The target is a TNase-like domain-containing protein from Bacteroidota: MYQYQAEIQRVVDGDTYDIDIDLGLSVWVRNERVRLYGIDTPEVYGVKKDSDEYLLGVAASDFVKSLIRKGTLAVVETIKDSKGKYGRYLVVIYIRVPEELLAGHESIRAIGDFYCLNDLLVAKGLAEPYFL

The starting antibody Fv has heavy (HC) and light (LC) chains, each numbered sequentially: VH: EVQLVQSGAEVKKPGESLKISCKGSGYDLLFKPIGWVRQMPGKGLEWMGYIYLLRSKTRYSEKFKVQVTISADKSISTAYLQWSSLKASDTAMYYCARISGVSVSNKDNIVWGQGTLVTVSS VL: DIVMTQTPLSLSVTPGQPASISCRSSQSLVRRRGKTYLHWYLQKPGQSPQLLIYEVSNRFSGVPDRFSGSGSGTDFTLKISRVEAEDVGVYYCMQNNLLPLTFGQGTKVEIK

The predicted pose of the binder on its target:
Amino acid sequence: MYQYQAEIQRVVDGDTYDIDIDLGLSVWVRNERVRLYGIDTPEVYGVKKDSDEYLLGVAASDFVKSLIRKGTLAVVETIKDSKGKYGRYLVVIYIRVPEELLAGHESIRAIGDFYCLNDLLVAKGLAEPYFL
Amino acid sequence: EVQLVQSGAEVKKPGESLKISCKGSGYDLLFKPIGWVRQMPGKGLEWMGYIYLLRSKTRYSEKFKVQVTISADKSISTAYLQWSSLKASDTAMYYCARISGVSVSNKDNIVWGQGTLVTVSS
Amino acid sequence: DIVMTQTPLSLSVTPGQPASISCRSSQSLVRRRGKTYLHWYLQKPGQSPQLLIYEVSNRFSGVPDRFSGSGSGTDFTLKISRVEAEDVGVYYCMQNNLLPLTFGQGTKVEIK
Repeated sequence: MYQYQAEIQRVVDGDTYDIDIDLGLSVWVRNERVRLYGIDTPEVYGVKKDSDEYLLGVAASDFVKSLIRKGTLAVVETIKDSKGKYGRYLVVIYIRVPEELLAGHESIRAIGDFYCLNDLLVAKGLAEPYFL
Repeated sequence: EVQLVQSGAEVKKPGESLKISCKGSGYDLLFKPIGWVRQMPGKGLEWMGYIYLLRSKTRYSEKFKVQVTISADKSISTAYLQWSSLKASDTAMYYCARISGVSVSNKDNIVWGQGTLVTVSS
Repeated sequence: DIVMTQTPLSLSVTPGQPASISCRSSQSLVRRRGKTYLHWYLQKPGQSPQLLIYEVSNRFSGVPDRFSGSGSGTDFTLKISRVEAEDVGVYYCMQNNLLPLTFGQGTKVEIK
């Protein structure tokens, strides 16, 4: 498991992001599509737009988009052997979060002043734990 | 801690209009649906519908689809339940509830308002 | 909509005696991840519903251990090992596997 500085370029949905990863020595991986490890958000693709599943997936996406815009600084941890079924890397993403969102949630992992987005989504009921 | 506060009890006559409110607090309330639940005197809980505050998207149970209007004012984190013409059969307790949606983990579950008693009598 | 059916609709229980409430759903409450979205609420007189048991068998914080839940698929049971005066009220099973949320009819528990 490696930790990298990264910039988030786009929120694809609640658990899927396009990021630029700083590998050091002036080397970057650009526009890498990653999925949040250990969680699952409701689907927005392949479901009817008038369905409850779609609405709940949109709610998760709306929440992350309220915190993340193009260029948002992050720390990412990669799960190297978990590329599996969908050909995407699984990651843990840490971002700066307004302090009011952390109140009452003591189990959210942190690296300095960056807080685990994966844990935050579960704590807010926008995602459920999923480790397969 | 208490997250949803409803407006006070109402005594009305048939044919009158009514709008009751459910006010929440907290940044993340806009991202969770707010539902309305009816409880007729001596009866169980009936789901009426919900609103997703941020986008003002509503969905109604078929039973209530024509009888009520669900709306919101997201600038003050408030959902509303409204009747254009009350009937005596609308006499009930009305709860709002925050729907957590996908998880009922160690903290997040359905959070209930305290209820609003509506009495409709001539 | 998922129909939730409770039995019995009413119980009169001598203090200190056990009580058992059944709930059946019209379809499975299990999602592909294996979790079961069945919950139990107590509505005490004059109060809004309060969570007792989530995901079939997990007691919510502060709920006494005399409350237990069990079941799988479509058949669920809430048990109170020794009913106390503060347990009076109406018990509801509820599912949030699929919107709209649906409730059982309620089981009124009284002390006799």

All structures and effects on binding described here come from computation, not experiment.

Combining HC F31N, V102H and K107S with LC R33F is predicted to weaken binding greatly. In the parent, HC F31 rests on target D62, F63 and S66, HC V102 on target P42, L126 and A127, and LC R33 pairs with target D40; HC K107 has no stable contact. The variant cannot be placed reliably, but making nonpolar contact residues polar may contribute.

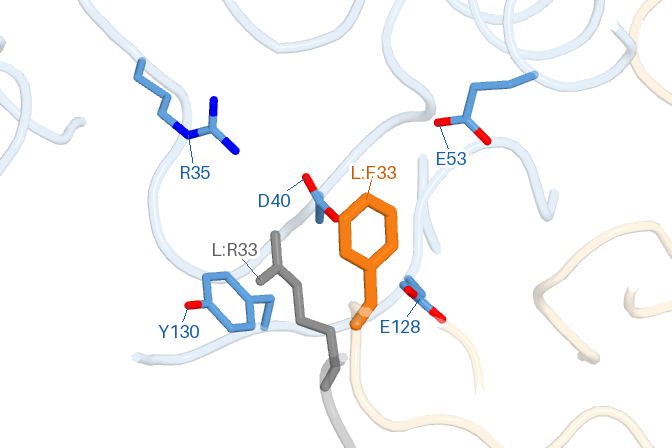
LC R33F is overlaid on the parent's pose near target R35, D40 and Y130, with the old side chain gray, the new one orange and target residues blue. Throughout, dashed lines are the polar contacts of just the one model drawn; a bond that most other predictions lack is treated as absent in the text.

A variant with HC Y27F and LC R33I is predicted to bind far worse. It removes the hydroxyl that hydrogen-bonds to target S66 and the charge that pairs with target D40. No dependable structure emerges, so the cost of either loss is unclear.

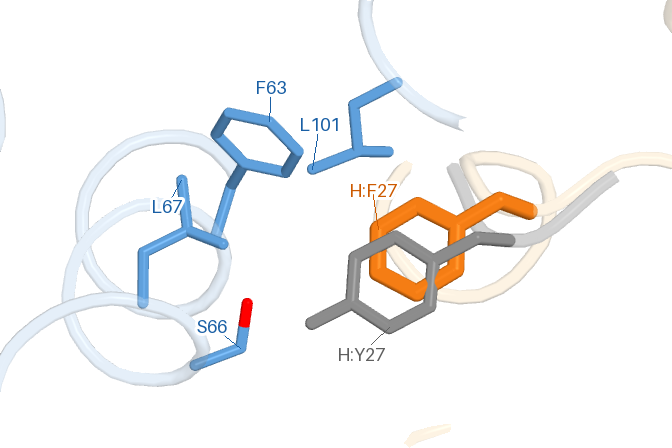
HC Y27F is shown with target F63, S66 and L101.

Together, HC Y50R, Y52N and K107S and LC L99H are computed to be highly unfavorable. The parent's tyrosines both lie against target L55, with HC Y50 hydrogen-bonding to target D52 and HC Y52 to target D62; LC L99 also touches target D52. The new contacts are uncertain, though losing the rings plausibly undermines packing along this helix.

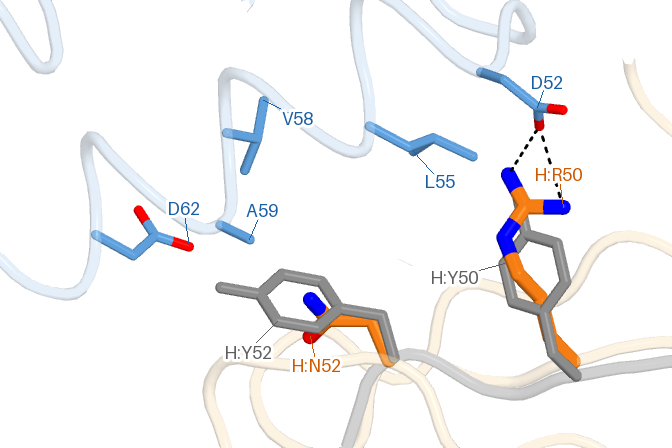
HC Y50R and Y52N appear beside target D52, L55, A59 and D62.

Predicted binding weakens sharply with HC D28N, L54D and S103R plus LC Y37W, and the binding mode is unresolved. Judging from the parent, the mutations remove a salt bridge to target K124, set an acid against target D62 and replace the hydrogen-bond partner of target E128, a residue HC S103 only grazes.

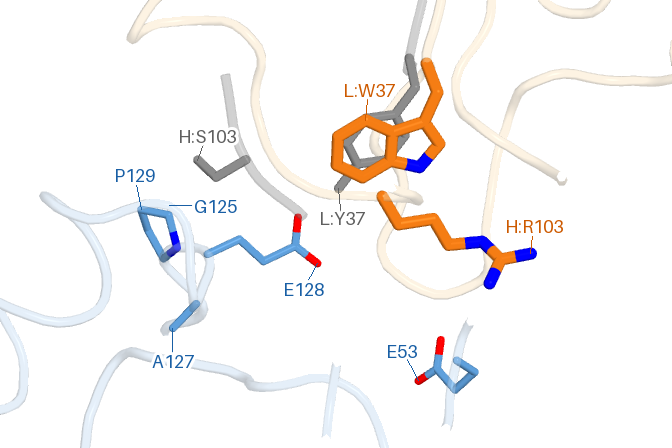
HC S103R and LC Y37W are overlaid on the parent's pose near target A127, E128 and P129.

HC S103N with LC R33Y leaves predicted binding about the same, and the parent is kept. LC Y33 still lies against target Y130, giving up both the salt bridge to target D40 and a like-charge approach to target R35. HC N103 gains a hydrogen bond to the target V122 backbone and contact with G125. These gains and losses may cancel.

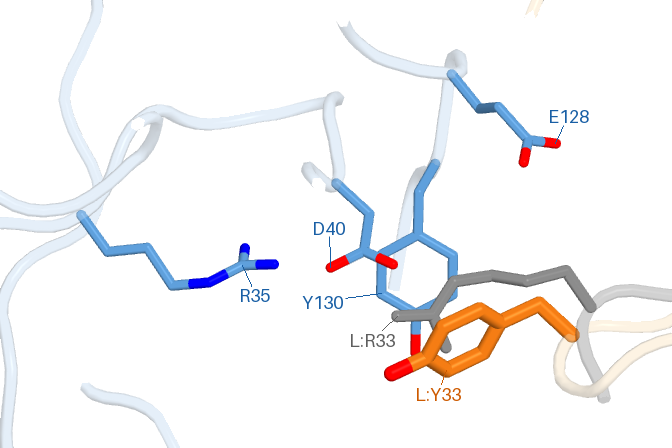
LC R33Y is shown among target R35, D40, E128 and Y130.

The HC K32Q and K57E variant is predicted to bind better and becomes the parent. In CDR-H1, the lysine hydrogen-bonds to the target K124 backbone, whereas glutamine also reaches that of G125. In CDR-H2, HC E57 settles against target L55, previously only brushed, and HC R59 adds packing on target D50. Either mutation could account for the gain.

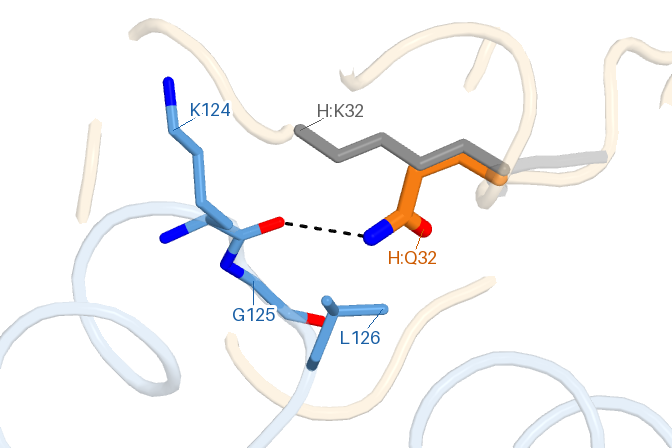
HC K32Q appears with target K124, G125 and L126.

Introducing HC R55F and N106F is predicted to weaken binding severely. HC R55 lies along target V58 and forms a salt bridge with D62, while HC N106 scarcely reaches target A123. Phenylalanine cannot supply that charge, a possible cause, although the variant yields no trustworthy complex.

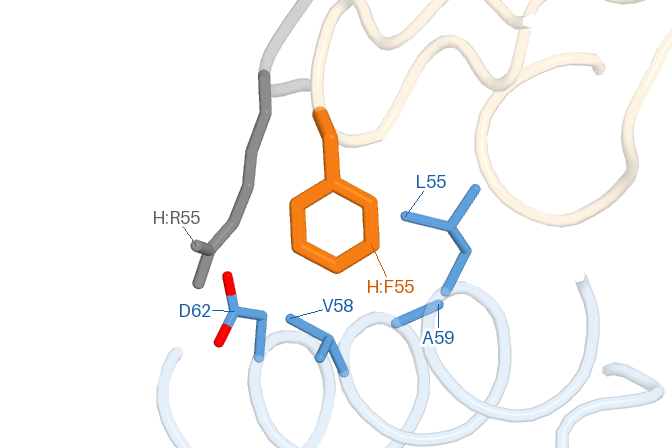
HC R55F is shown near target V58, A59 and D62.

HC F31V paired with R55K is computed to be strongly unfavorable, leaving the binder's placement uncertain. Lysine preserves the charge facing target D62, but valine is much smaller than the ring covering target D62 and F63. Lost aromatic packing is a reasonable explanation, though the lysine may also contribute.

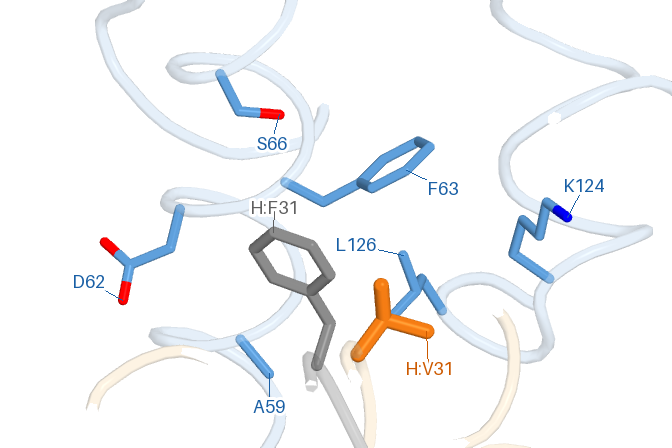
HC F31V appears beside target D62, F63 and S66.

With HC Q32F, S100N and N106P and LC N96Q, the Fv is predicted to bind much worse. HC F32 trades hydrogen bonds to the target K124 and G125 backbone for contact with L126, and the other new residues make little or no contact. HC Y50 also loses its hold on target D52 and L55, suggesting that the disturbance spreads beyond the mutated sites.

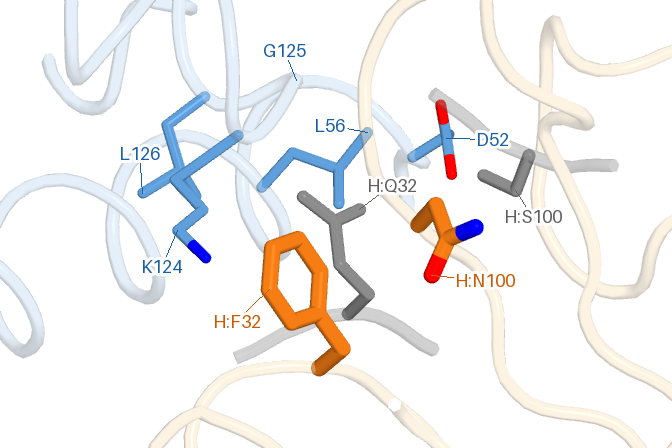
HC Q32F and S100N are shown with target D52, L56, K124, G125 and L126.

HC D28Y and R55K, combined with LC K35Y and L99H, are predicted to weaken binding. The tyrosines keep touching target K124 and E128, respectively, but forfeit the salt bridges to them, whereas HC K55 retains its bridge to target D62. New hydrogen bonds from LC Y35 to the target P129 backbone and from the LC H99 backbone to target D52 apparently do not compensate.

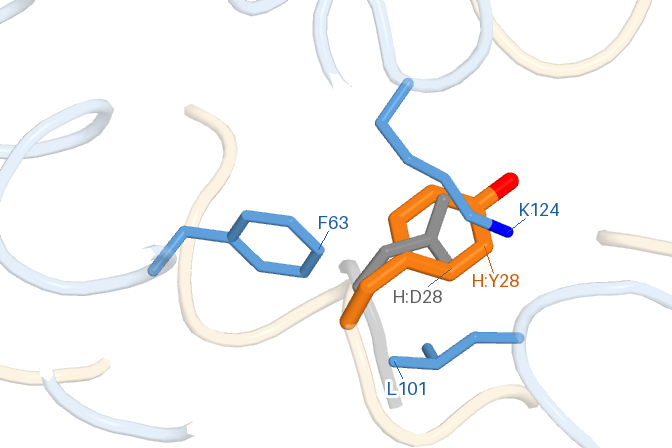
HC D28Y appears near target F63, L101 and K124.

The pair HC N106Q and LC L99K is computed to be roughly neutral and is not retained. HC Q106 loses a marginal contact with target A123, and LC K99 only skims target D52 despite its complementary charge. LC R32 loses a salt bridge to target E53, perhaps offset by LC L98 packing there and LC K35 bonding to the target P129 backbone.

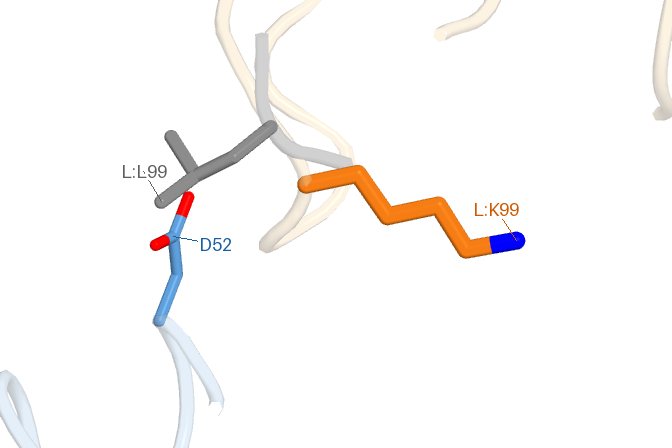
LC L99K is shown beside target D52, with the parent overlaid on the variant's pose.

HC L54K and S100T with LC K35R and P100R are predicted to strengthen binding and are carried forward. In CDR-L3, arginine forms a salt bridge to target D52 where proline has no stable contact, and nearby LC L98 gains packing on target D52, E53 and L56. HC T100 now meets target G125, while HC K54 and LC R35 preserve contacts with target D62 and E128, respectively. Added positive charge probably suits this acidic surface, but no mutation is tested alone.

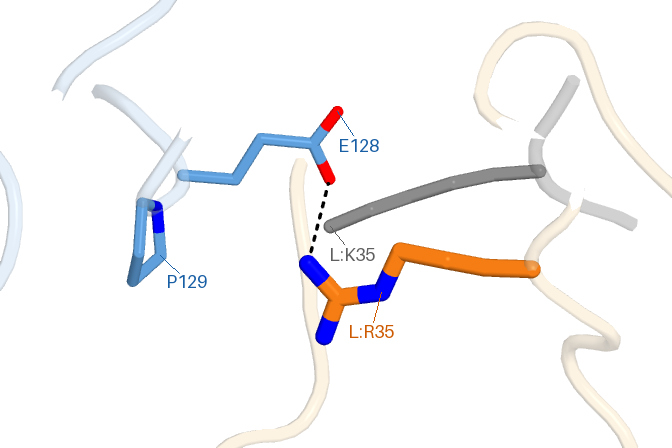
LC K35R appears with target E128 and P129.

A variant carrying HC Y27R and Y52W and LC R33K and L99I is predicted to bind far worse. Tryptophan keeps the helix packing but loses the hydrogen bond to target D62. LC K33 lacks the salt bridge to target D40, and LC I99 the backbone hydrogen bond to target D52. HC R27 leaves target S66 and L101 for a salt bridge with E100, seemingly too little in return.

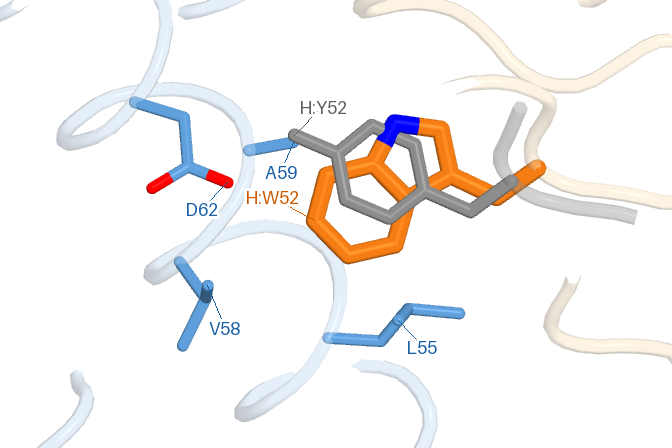
HC Y52W is shown against target L55, V58, A59 and D62.

The set HC P33F, S103I, K107N and D108N is computed to be favorable, giving a new parent. Where proline hardly reaches target L56, phenylalanine covers L55, L56 and A59, a nonpolar helix face suited to a ring. In CDR-H3, HC I103 meets target P129, and the previously unengaged HC position 107 hydrogen-bonds with target H105 and E106; HC N108 remains peripheral. The broader interface appears to outweigh lost hydrogen bonds from HC Y27 to target S66 and from HC Q32 to target K124.

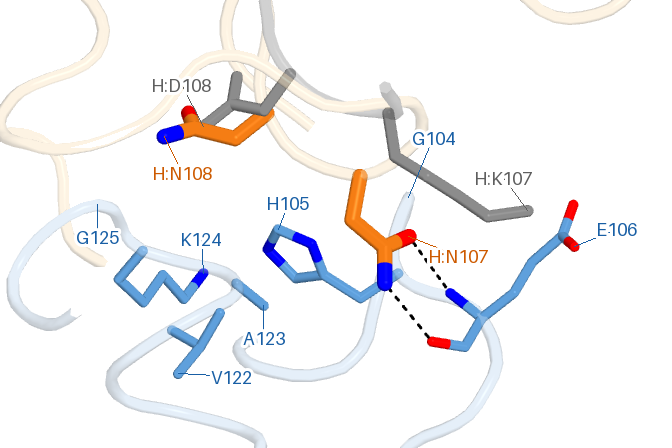
HC K107N and D108N appear near target H105, E106, A123 and K124.

Predicted binding is weaker with HC F33L and LC Y37W. Leucine makes only glancing contact with the helix face that phenylalanine covers, and tryptophan loses the hydrogen bond to target E128. CDR-H3 also loosens at target P42, P129 and H105. Either mutation, or both, may be responsible.

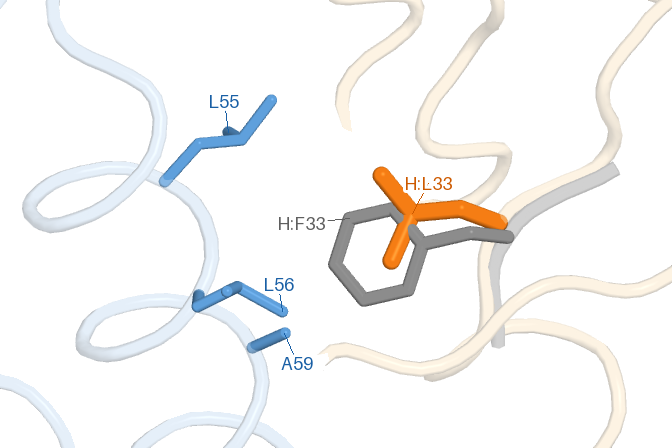
HC F33L is shown with target L55, L56 and A59.

HC Y27S, Y52N and V102I plus LC Y37F are predicted to weaken binding greatly. The smaller HC S27 and N52 largely withdraw from target P98, E100 and L101 and from target L55, A59 and D62, respectively. HC I102 loses contact with target P42 and a backbone hydrogen bond to G125, while LC F37 lacks the hydroxyl for target E128. The penalty probably reflects these losses together.

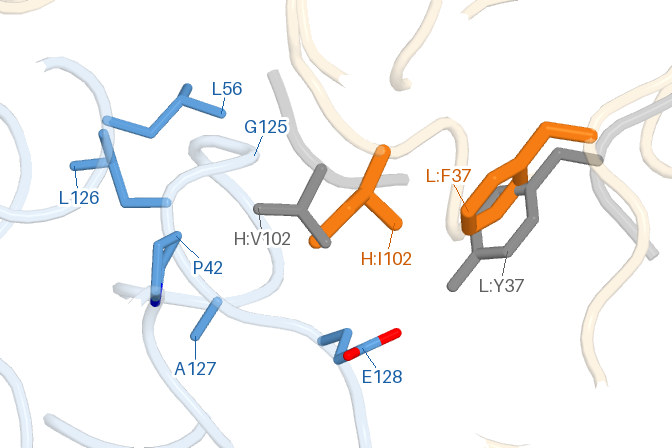
HC V102I and LC Y37F appear among target P42, G125, A127 and E128.

The best design carries HC K32Q, P33F, L54K, K57E, S100T, S103I, K107N and D108N with LC K35R and P100R, and is predicted to bind far better than the start: VH: EVQLVQSGAEVKKPGESLKISCKGSGYDLLFQFIGWVRQMPGKGLEWMGYIYLKRSETRYSEKFKVQVTISADKSISTAYLQWSSLKASDTAMYYCARITGVIVSNNNNIVWGQGTLVTVSS VL: DIVMTQTPLSLSVTPGQPASISCRSSQSLVRRRGRTYLHWYLQKPGQSPQLLIYEVSNRFSGVPDRFSGSGSGTDFTLKISRVEAEDVGVYYCMQNNLLRLTFGQGTKVEIK

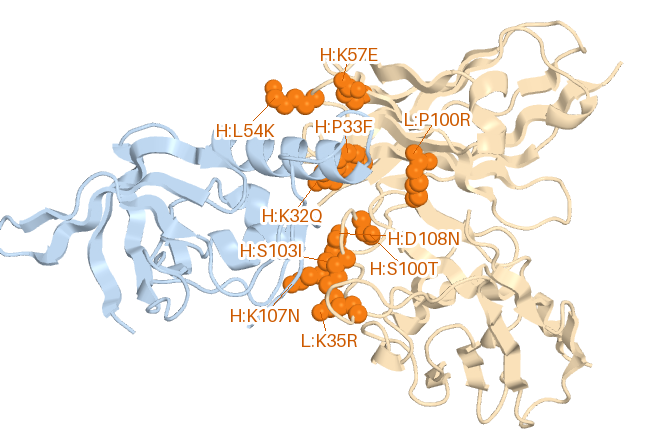
The final complex is shown with the target pale blue, the binder pale orange and side chains that differ from the start as orange spheres.

The predictions favor aromatic residues at HC 31, 33, 50 and 52 along the target helix spanning D52 to S66, with tyrosine hydroxyls reaching target D52 and D62. They favor basic partners for the target's acids: HC R55 for D62, LC R100 for D52, LC R35 for E128, and LC R32 and R33 for D40, although tyrosine at LC 33 is tolerated alongside HC S103N. Elsewhere, the preferred design pairs HC D28 with target K124 and engages the target's loops through packing by HC Y27, V102 and I103 and hydrogen bonds from HC N107 and LC Y37. Variants that shrink the contacting aromatics, replace LC Y37 or give up the salt bridges to target K124, D62 or E128 are predicted to bind worse. Because the mutations come in groups, each positional preference remains an inference.